Substitutions in a nanobody against SH3 domain-binding glutamic acid-rich-like protein

Target sequence: MVIKVYFSSVTGIPEVNSRQKLLYSILETKQIKYAIVDVSQDSNKDEKEYMIKYATQSGGTKSQPNPEVPFTPQIFNDGVYCGDYNSFEVANELGTLKEFLKING

Starting nanobody: EVQLVESGGGLVQPGGSLRLSCAASGRSFSNYNMGWFRQAPGQEREFVALIKSIFGITDYSDSAKGRFTISRDNAKNTVYLQMNSLKPEDTGVYFCAAQLTSGGDFDYWGQGTQVTVSS

Here is the predicted structure of the unmutated complex.
Amino acid sequence: MVIKVYFSSVTGIPEVNSRQKLLYSILETKQIKYAIVDVSQDSNKDEKEYMIKYATQSGGTKSQPNPEVPFTPQIFNDGVYCGDYNSFEVANELGTLKEFLKING
Amino acid sequence: EVQLVESGGGLVQPGGSLRLSCAASGRSFSNYNMGWFRQAPGQEREFVALIKSIFGITDYSDSAKGRFTISRDNAKNTVYLQMNSLKPEDTGVYFCAAQLTSGGDFDYWGQGTQVTVSS
């Protein structure tokens, strides 16, 4: 059972970059185990296509609320979609991260 | 899955430098955190350095800080350990290791390369 975070190391959108940094900080502070996939890397093309197919939350920004391709970060557990950063942040604020991340126990 | 092969070990005088390399085979090298560990005879294997996949975040043991630098080149599927100001206590077998899950165990290990620091 592996929490997997799709992110981009190369983004020209400041709001996306800020979300990725905040997600990283929260995961580290709460000692949540996770794997990452950098969708900007050619070697991760198949993983990027998987994210695009199954990430139903767009991760939109003020200037691009409905992007054609979901913005990173996107969070999965063992291939099952959990949500985008906004959903993660809400779960963190409510103390329901385990439920959001689909962690049993 | 990943296969790891270290190189660059050898005999060096105190105060000298060595650069270790770890060649990785397999797909998705860019997703793995990479680490260096070392083991002296009769001792447990100990952590030396880590470079995370995300943002290139690095971490070092107290004994390595300020003297060793870990780096990675995802295009070449290679991780490096630059070791400066070497001391006799740095002597040991140095292992490259790969970790898929941050906060978890290291999943794949190389065979190791011998580093000897002696007059």

The site spans the target's strand residues Phe7, Ala35 and Ile36, helix residues Gln20, Tyr24 and Glu28, and loop residues including Lys33, Tyr34 and Asn44. The nanobody's CDR1 reaches Asn44, CDR2 lies against Phe7 and the helix, and CDR3 runs along Lys33 to Ala35. Numbering is sequential along each chain, with no antibody scheme, and substitutions are always in the binder. Nothing here has been made or tested; all structures and binding effects are computed.

1. Ser53 in CDR2 rests on target Ile36. Is Ser53Gly affinity-enhancing, affinity-reducing or neutral? Result: affinity-enhancing, by prediction, and it becomes the current lead. Glycine only grazes target Phe7 and Ile36. Binder Asn31 now meets Ile36, while Leu100 leaves target Ala35. Removing the side chain may let neighbors settle closer.

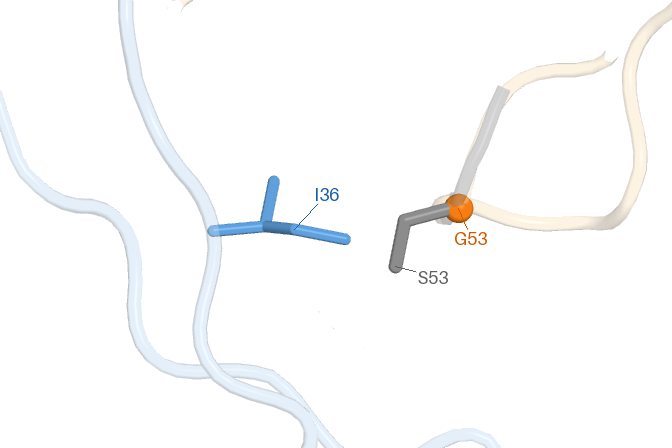
Ser53Gly beside target Ile36, with the old side chain gray, the new residue orange and the target blue. The close-ups each come from a single predicted structure, whose polar contacts are dashed; the text counts only contacts that most of the models share.

2. Ser102 in CDR3 lies against target Tyr34, their backbones hydrogen-bonded. Is Ser102Tyr worth pursuing? Result: no, it is predicted to bind worse. Tyrosine keeps both interactions and adds target Ile36, while binder Arg27 gains a salt bridge to target Asp46. These gains leave the decline unexplained.

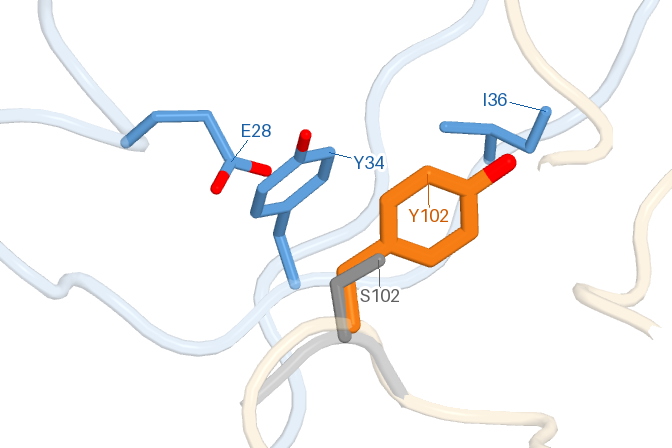
Ser102Tyr with target Glu28, Tyr34 and Ile36.

3. Ser28 in CDR1 hydrogen-bonds to target Asn44, and Phe55 in CDR2 covers target Phe7, Gln20, Lys21 and Tyr24. How does Ser28Asn + Phe55Gln affect affinity? Result: predicted affinity falls sharply. No reliable bound arrangement emerges. Losing an aromatic ring from that patch is a plausible cause, but the two substitutions cannot be separated.

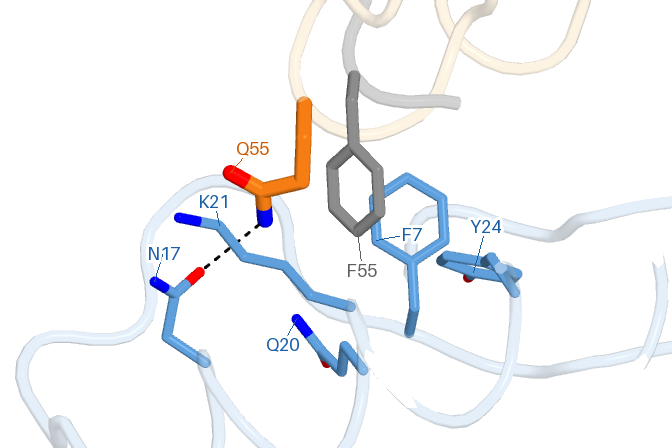
Phe55Gln with target Phe7, Gln20, Lys21 and Tyr24.

4. Ser30 in CDR1 sits against target Gln41. Verdict on Ser30Tyr? Result: strongly detrimental in the model. Tyrosine keeps that contact and adds a hydrogen bond to Gln41, but binder Ser28 loses its bond to target Asn44. The bulky ring may disturb the loop's fit.

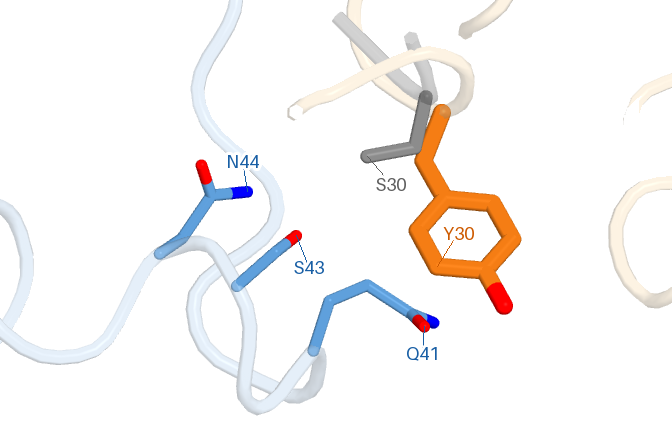
Ser30Tyr with target Gln41, Ser43 and Asn44.

5. Gly103 in CDR3 just brushes target Lys33. What affinity change is expected for Gly103Asn? Result: a predicted increase, making this the current lead. Asparagine lies against target Gln31 and Lys33 and hydrogen-bonds to Gln31 and the Ile32 backbone. Its amide probably satisfies polar groups that glycine cannot reach.

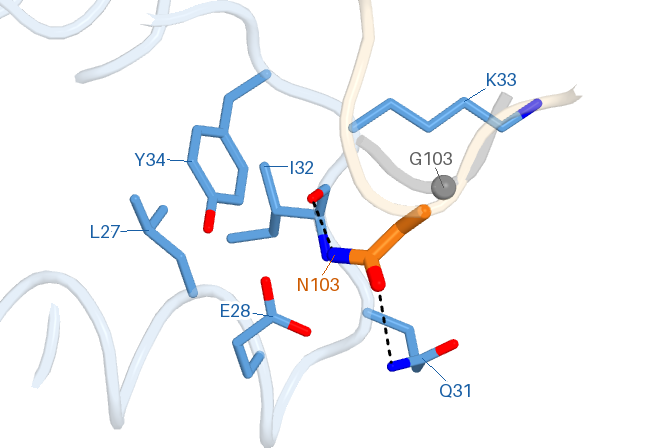
Gly103Asn with target Gln31, Ile32 and Lys33.

6. Asn31 in CDR1 touches target Ile36 and hydrogen-bonds to Asn44 and the Asp38 backbone. Claim: Asn31Ala binds better than the current lead. Agree or disagree? Result: disagree; modelled binding is weaker. Alanine scarcely reaches Ile36, and binder Ser30 loses contact with target Gln41. The missing amide hydrogen bonds are the likely cost.

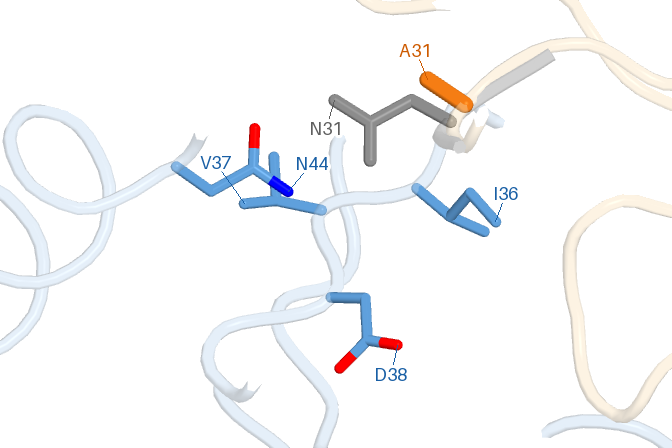
Asn31Ala with target Ile36, Asp38 and Asn44.

7. Ile54 in CDR2 nestles against target Phe7, Tyr24 and Ile36. Does Ile54Pro enhance affinity, reduce it or leave it alone? Result: it greatly reduces predicted affinity. Proline keeps Phe7 and Tyr24 but misses Ile36. Binder Lys52 also loses Tyr24, and Phe55 loses Phe7, suggesting that the short, rigid residue reshapes the loop.

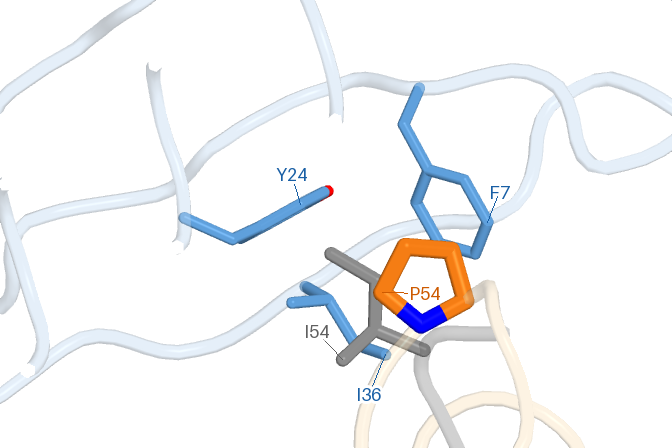
Ile54Pro with target Phe7, Tyr24 and Ile36.

8. Binder Asn31 contacts target Ile36, Asp38 and Asn44. Is Asn31Arg worth pursuing? Result: no, computed binding is worse. Arginine retains the Asn44 bond and forms a salt bridge with target Glu47, but gives up Ile36 and the Asp38 backbone and approaches the positive Lys4. Binder Ser30 also leaves target Gln41. The new ion pair apparently cannot cover these costs.

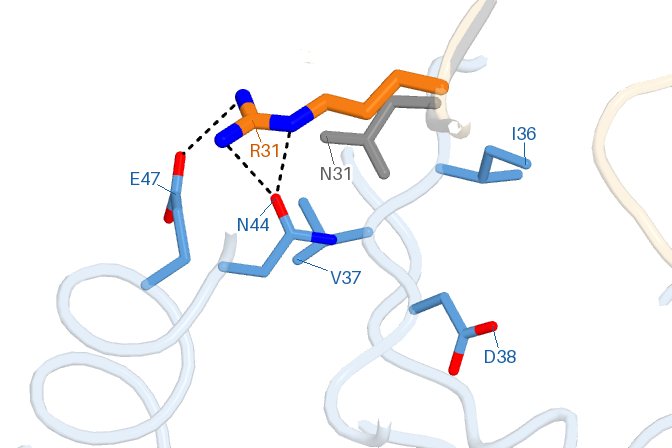
Asn31Arg with target Ile36, Asp38, Asn44 and Glu47.

9. Binder Asn103 bonds to target Gln31 and Ile32 and touches Lys33, which binder Gly104 skims. What does Asn103Asp + Gly104Asp do to affinity? Result: predicted affinity drops steeply. Asp104 forms a salt bridge with Lys33, while Asp103 keeps only the Lys33 contact. Aspartate lacks asparagine's side-chain hydrogen-bond donor, which may matter, though either substitution could be responsible.

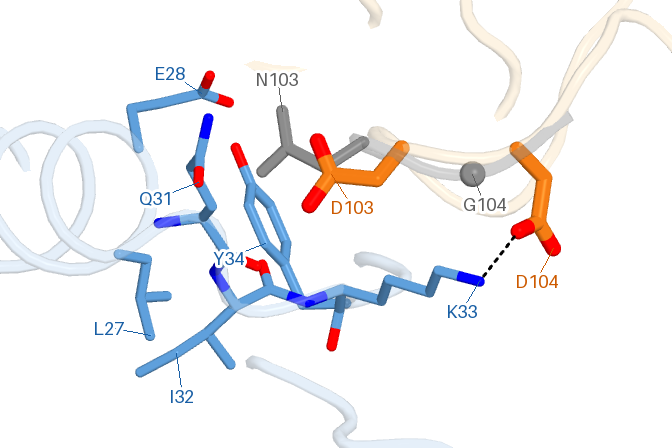
Asn103Asp + Gly104Asp with target Gln31, Ile32 and Lys33.

10. Binder Asn31 sits on target Ile36, bonded to Asp38 and Asn44. Verdict on Asn31Leu? Result: highly detrimental, as predicted. The model cannot place this binder with confidence. Leucine is near asparagine in size but its side chain cannot hydrogen-bond, so it probably leaves polar partners unsatisfied.

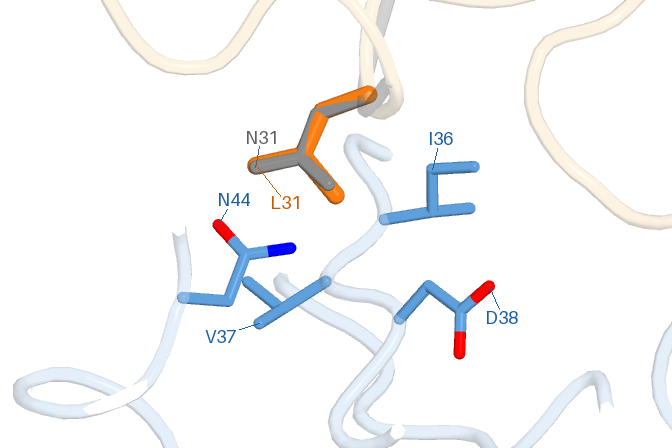
Asn31Leu, overlaid on the earlier design's pose, with target Ile36, Asp38 and Asn44.

11. Binder Ile54 touches target Phe7, Tyr24 and Ile36, while Asn103 engages target Gln31, Ile32 and Lys33. What change is expected from Ile54Met + Asn103Phe? Result: none to speak of in predicted affinity, so the current lead stays. Methionine keeps isoleucine's partners, and phenylalanine trades hydrogen bonds for packing against target Glu28, Gln31 and Ile32. Binder Thr101 gains target Ala35, while Lys52 loses its bond to target Tyr24. Gains and losses may cancel.

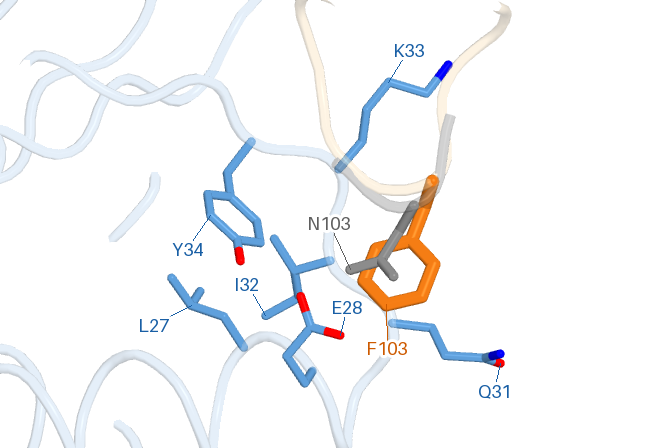
Asn103Phe with target Glu28, Gln31, Ile32 and Lys33.

12. Binder Asn103 hydrogen-bonds to target Gln31 and the Ile32 backbone. Claim: Asn103Thr is the better binder. Agree or disagree? Result: disagree; it is predicted to bind much worse. Threonine merely grazes target Lys33. Binder Ser102 gains a bond to the target's Tyr34 backbone, but Lys52 no longer lies against target Tyr24. Threonine seems too short to supply either asparagine's bonds or phenylalanine's packing.

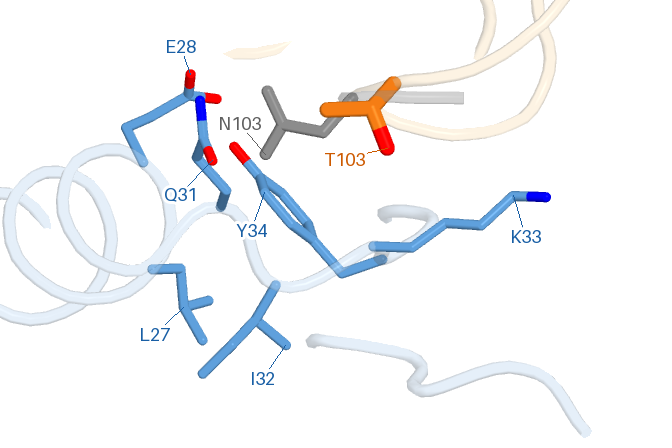
Asn103Thr with target Gln31, Ile32 and Lys33.

13. Binder Ile54 contacts target Phe7, Tyr24 and Ile36, and Leu100 in CDR3 rests on target Ala35. Is Ile54Trp + Leu100Tyr affinity-enhancing, affinity-reducing or neutral? Result: affinity-enhancing in the model, and both substitutions enter the current lead. Tryptophan keeps isoleucine's partners and adds target Val5 and Gln20, while Tyr100 stays on Ala35. Binder Phe55 shifts from target Gln20, Lys21 and Tyr24 toward Ser9. The broad indole may fill the patch better, though credit belongs to the pair.

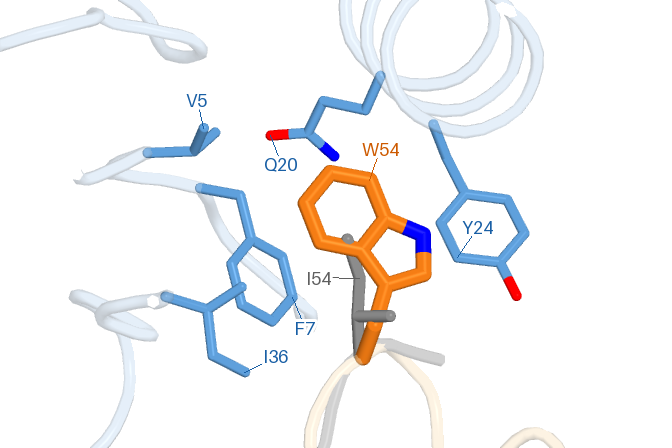
Ile54Trp with target Val5, Phe7, Gln20, Tyr24 and Ile36.

14. Binder Ser102 touches target Tyr34 and pairs with its backbone. Is Ser102Val worth pursuing? Result: no, predicted binding is far weaker. Valine preserves both interactions, and binder Trp54 gains Tyr34, but Asn103 switches its hydrogen bond from target Gln31 to Glu28. Since tyrosine also fares poorly here, a small polar residue may fit best, though contacts hardly explain so large a loss.

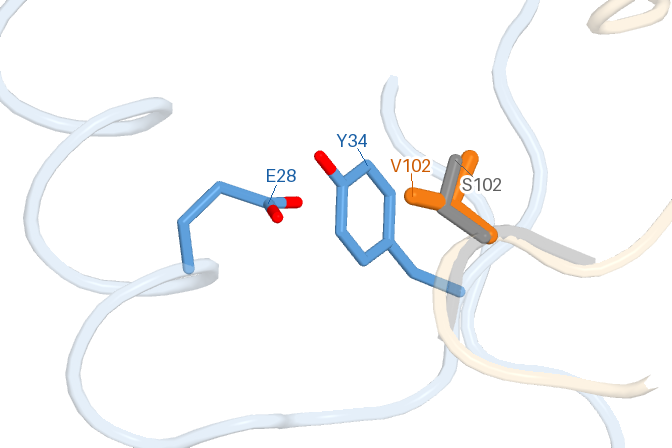
Ser102Val with target Glu28 and Tyr34.

15. Binder Phe55 now lies on target Phe7 and Ser9. How does Phe55Tyr affect affinity? Result: there is no discernible predicted effect, and phenylalanine stays. Tyrosine keeps both contacts and hydrogen-bonds to target Asn17 and Gln20. Those bonds may only replace ones otherwise made with water.

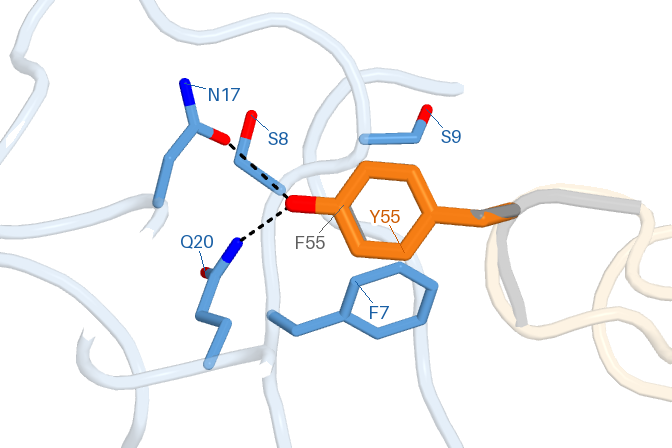
Phe55Tyr with target Phe7, Ser9, Asn17 and Gln20.

16. Binder Ser28 brushes target Ser43 and Asn44, while Asn31 engages target Ile36, Asp38 and Asn44. Verdict on Ser28Arg + Asn31Arg? Result: detrimental, by prediction. Arg28 finds no lasting partner. Arg31 again bonds to Asn44 and pairs with target Glu47 near Lys4, while binder Ser30 leaves target Gln41. The resemblance to Asn31Arg alone suggests that it accounts for the decline.

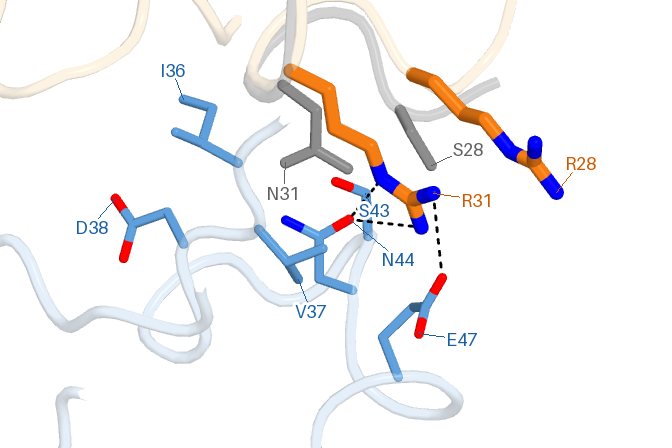
Ser28Arg + Asn31Arg with target Ile36, Asp38, Ser43, Asn44 and Glu47.

17. Binder Tyr100 rests on target Ala35, and Ser102 pairs with target Tyr34. What change is expected from Tyr100Ile + Ser102Asp? Result: a large decrease in computed affinity. Isoleucine only skims Tyr34 and Ala35. Aspartate keeps the backbone pairing and adds a bond to Tyr34, but sits near the negative target Glu28. Binder Trp54 gains Tyr34, and Ser30 loses its bond to target Asn44. Repulsion and looser packing could both contribute.

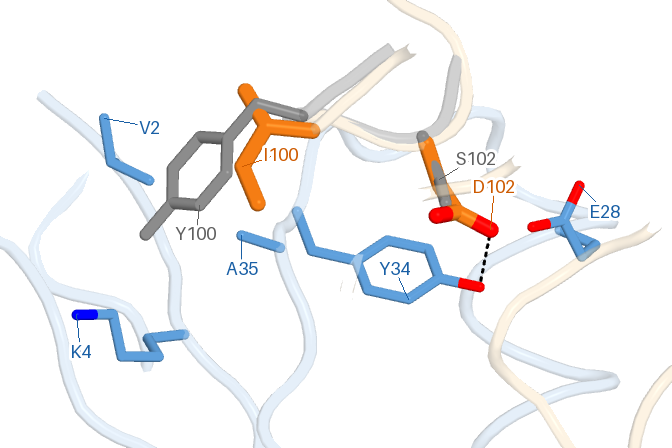
Tyr100Ile + Ser102Asp with target Glu28, Tyr34 and Ala35.

18. Binder Ser102 holds target Tyr34, and Asn103 contacts target Gln31, Ile32 and Lys33. Claim: Ser102Gly + Asn103Lys beats the current lead. Agree or disagree? Result: disagree; modelled binding is much worse. No dependable complex is found. Glycine might loosen the loop, and lysine might repel target Lys33, but neither effect is isolated.

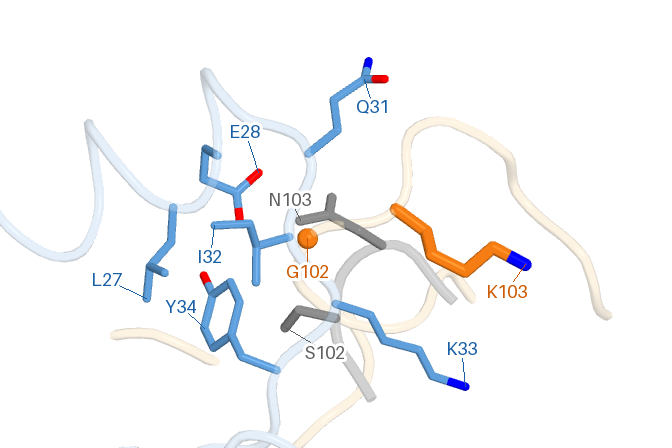
Ser102Gly + Asn103Lys with target Gln31, Ile32, Lys33 and Tyr34.

19. Binder Trp54 spans target Val5, Phe7, Gln20, Tyr24 and Ile36. Is Trp54His affinity-enhancing, affinity-reducing or neutral? Result: affinity-reducing in the prediction. Histidine touches and hydrogen-bonds to target Tyr34 but loses Val5 and Gln20. Binder Phe55 returns to the helix, Lys52 loses target Tyr24, and Ser30 loses its bond to target Asn44. The smaller, more polar ring probably fills this patch less well.

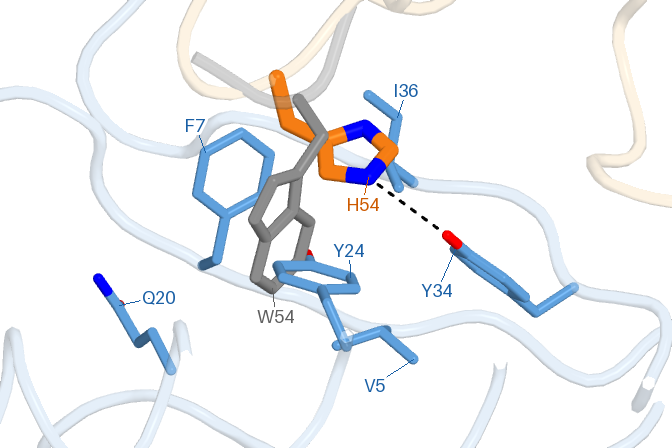
Trp54His with target Val5, Phe7, Gln20, Tyr24, Tyr34 and Ile36.

The best design overall carries Ser53Gly + Ile54Trp + Leu100Tyr + Gly103Asn. It is predicted to bind far better than the starting nanobody, with a confidently modelled interface.

Final sequence: EVQLVESGGGLVQPGGSLRLSCAASGRSFSNYNMGWFRQAPGQEREFVALIKGWFGITDYSDSAKGRFTISRDNAKNTVYLQMNSLKPEDTGVYFCAAQYTSNGDFDYWGQGTQVTVSS

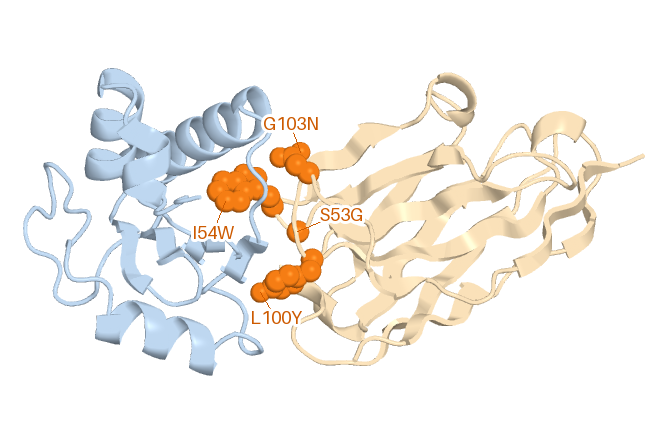
The final complex, with the target pale blue, the binder pale orange and side chains that differ from the start as orange spheres.

What does this target want from a binder? In CDR2, the predictions favor glycine at 53 and a large hydrophobic side chain at 54, with tryptophan covering target Val5, Phe7, Gln20, Tyr24 and Ile36. Phenylalanine and tyrosine serve about equally at 55. Binder Lys52 supports this patch by bonding to target Tyr24 and pairing with Glu28.

On either side, they favor compact, neutral, polar residues. In CDR1, Ser30 and Asn31 meet the target's Asp38 to Asn44 stretch. In CDR3, Ser102 pairs with the target's Tyr34 backbone, and Asn103 bonds to Gln31 and Ile32. Tyr100 sits on target Ala35, though its own contribution is not isolated.

The predictions argue against tyrosine at 30; alanine, leucine or arginine at 31; proline or histidine at 54; tyrosine or valine at 102; and threonine at 103. Every variant that adds charge fares worse, although most carry a second substitution. A new hydrogen bond or salt bridge is therefore no assurance of better predicted binding, especially when existing contacts are lost.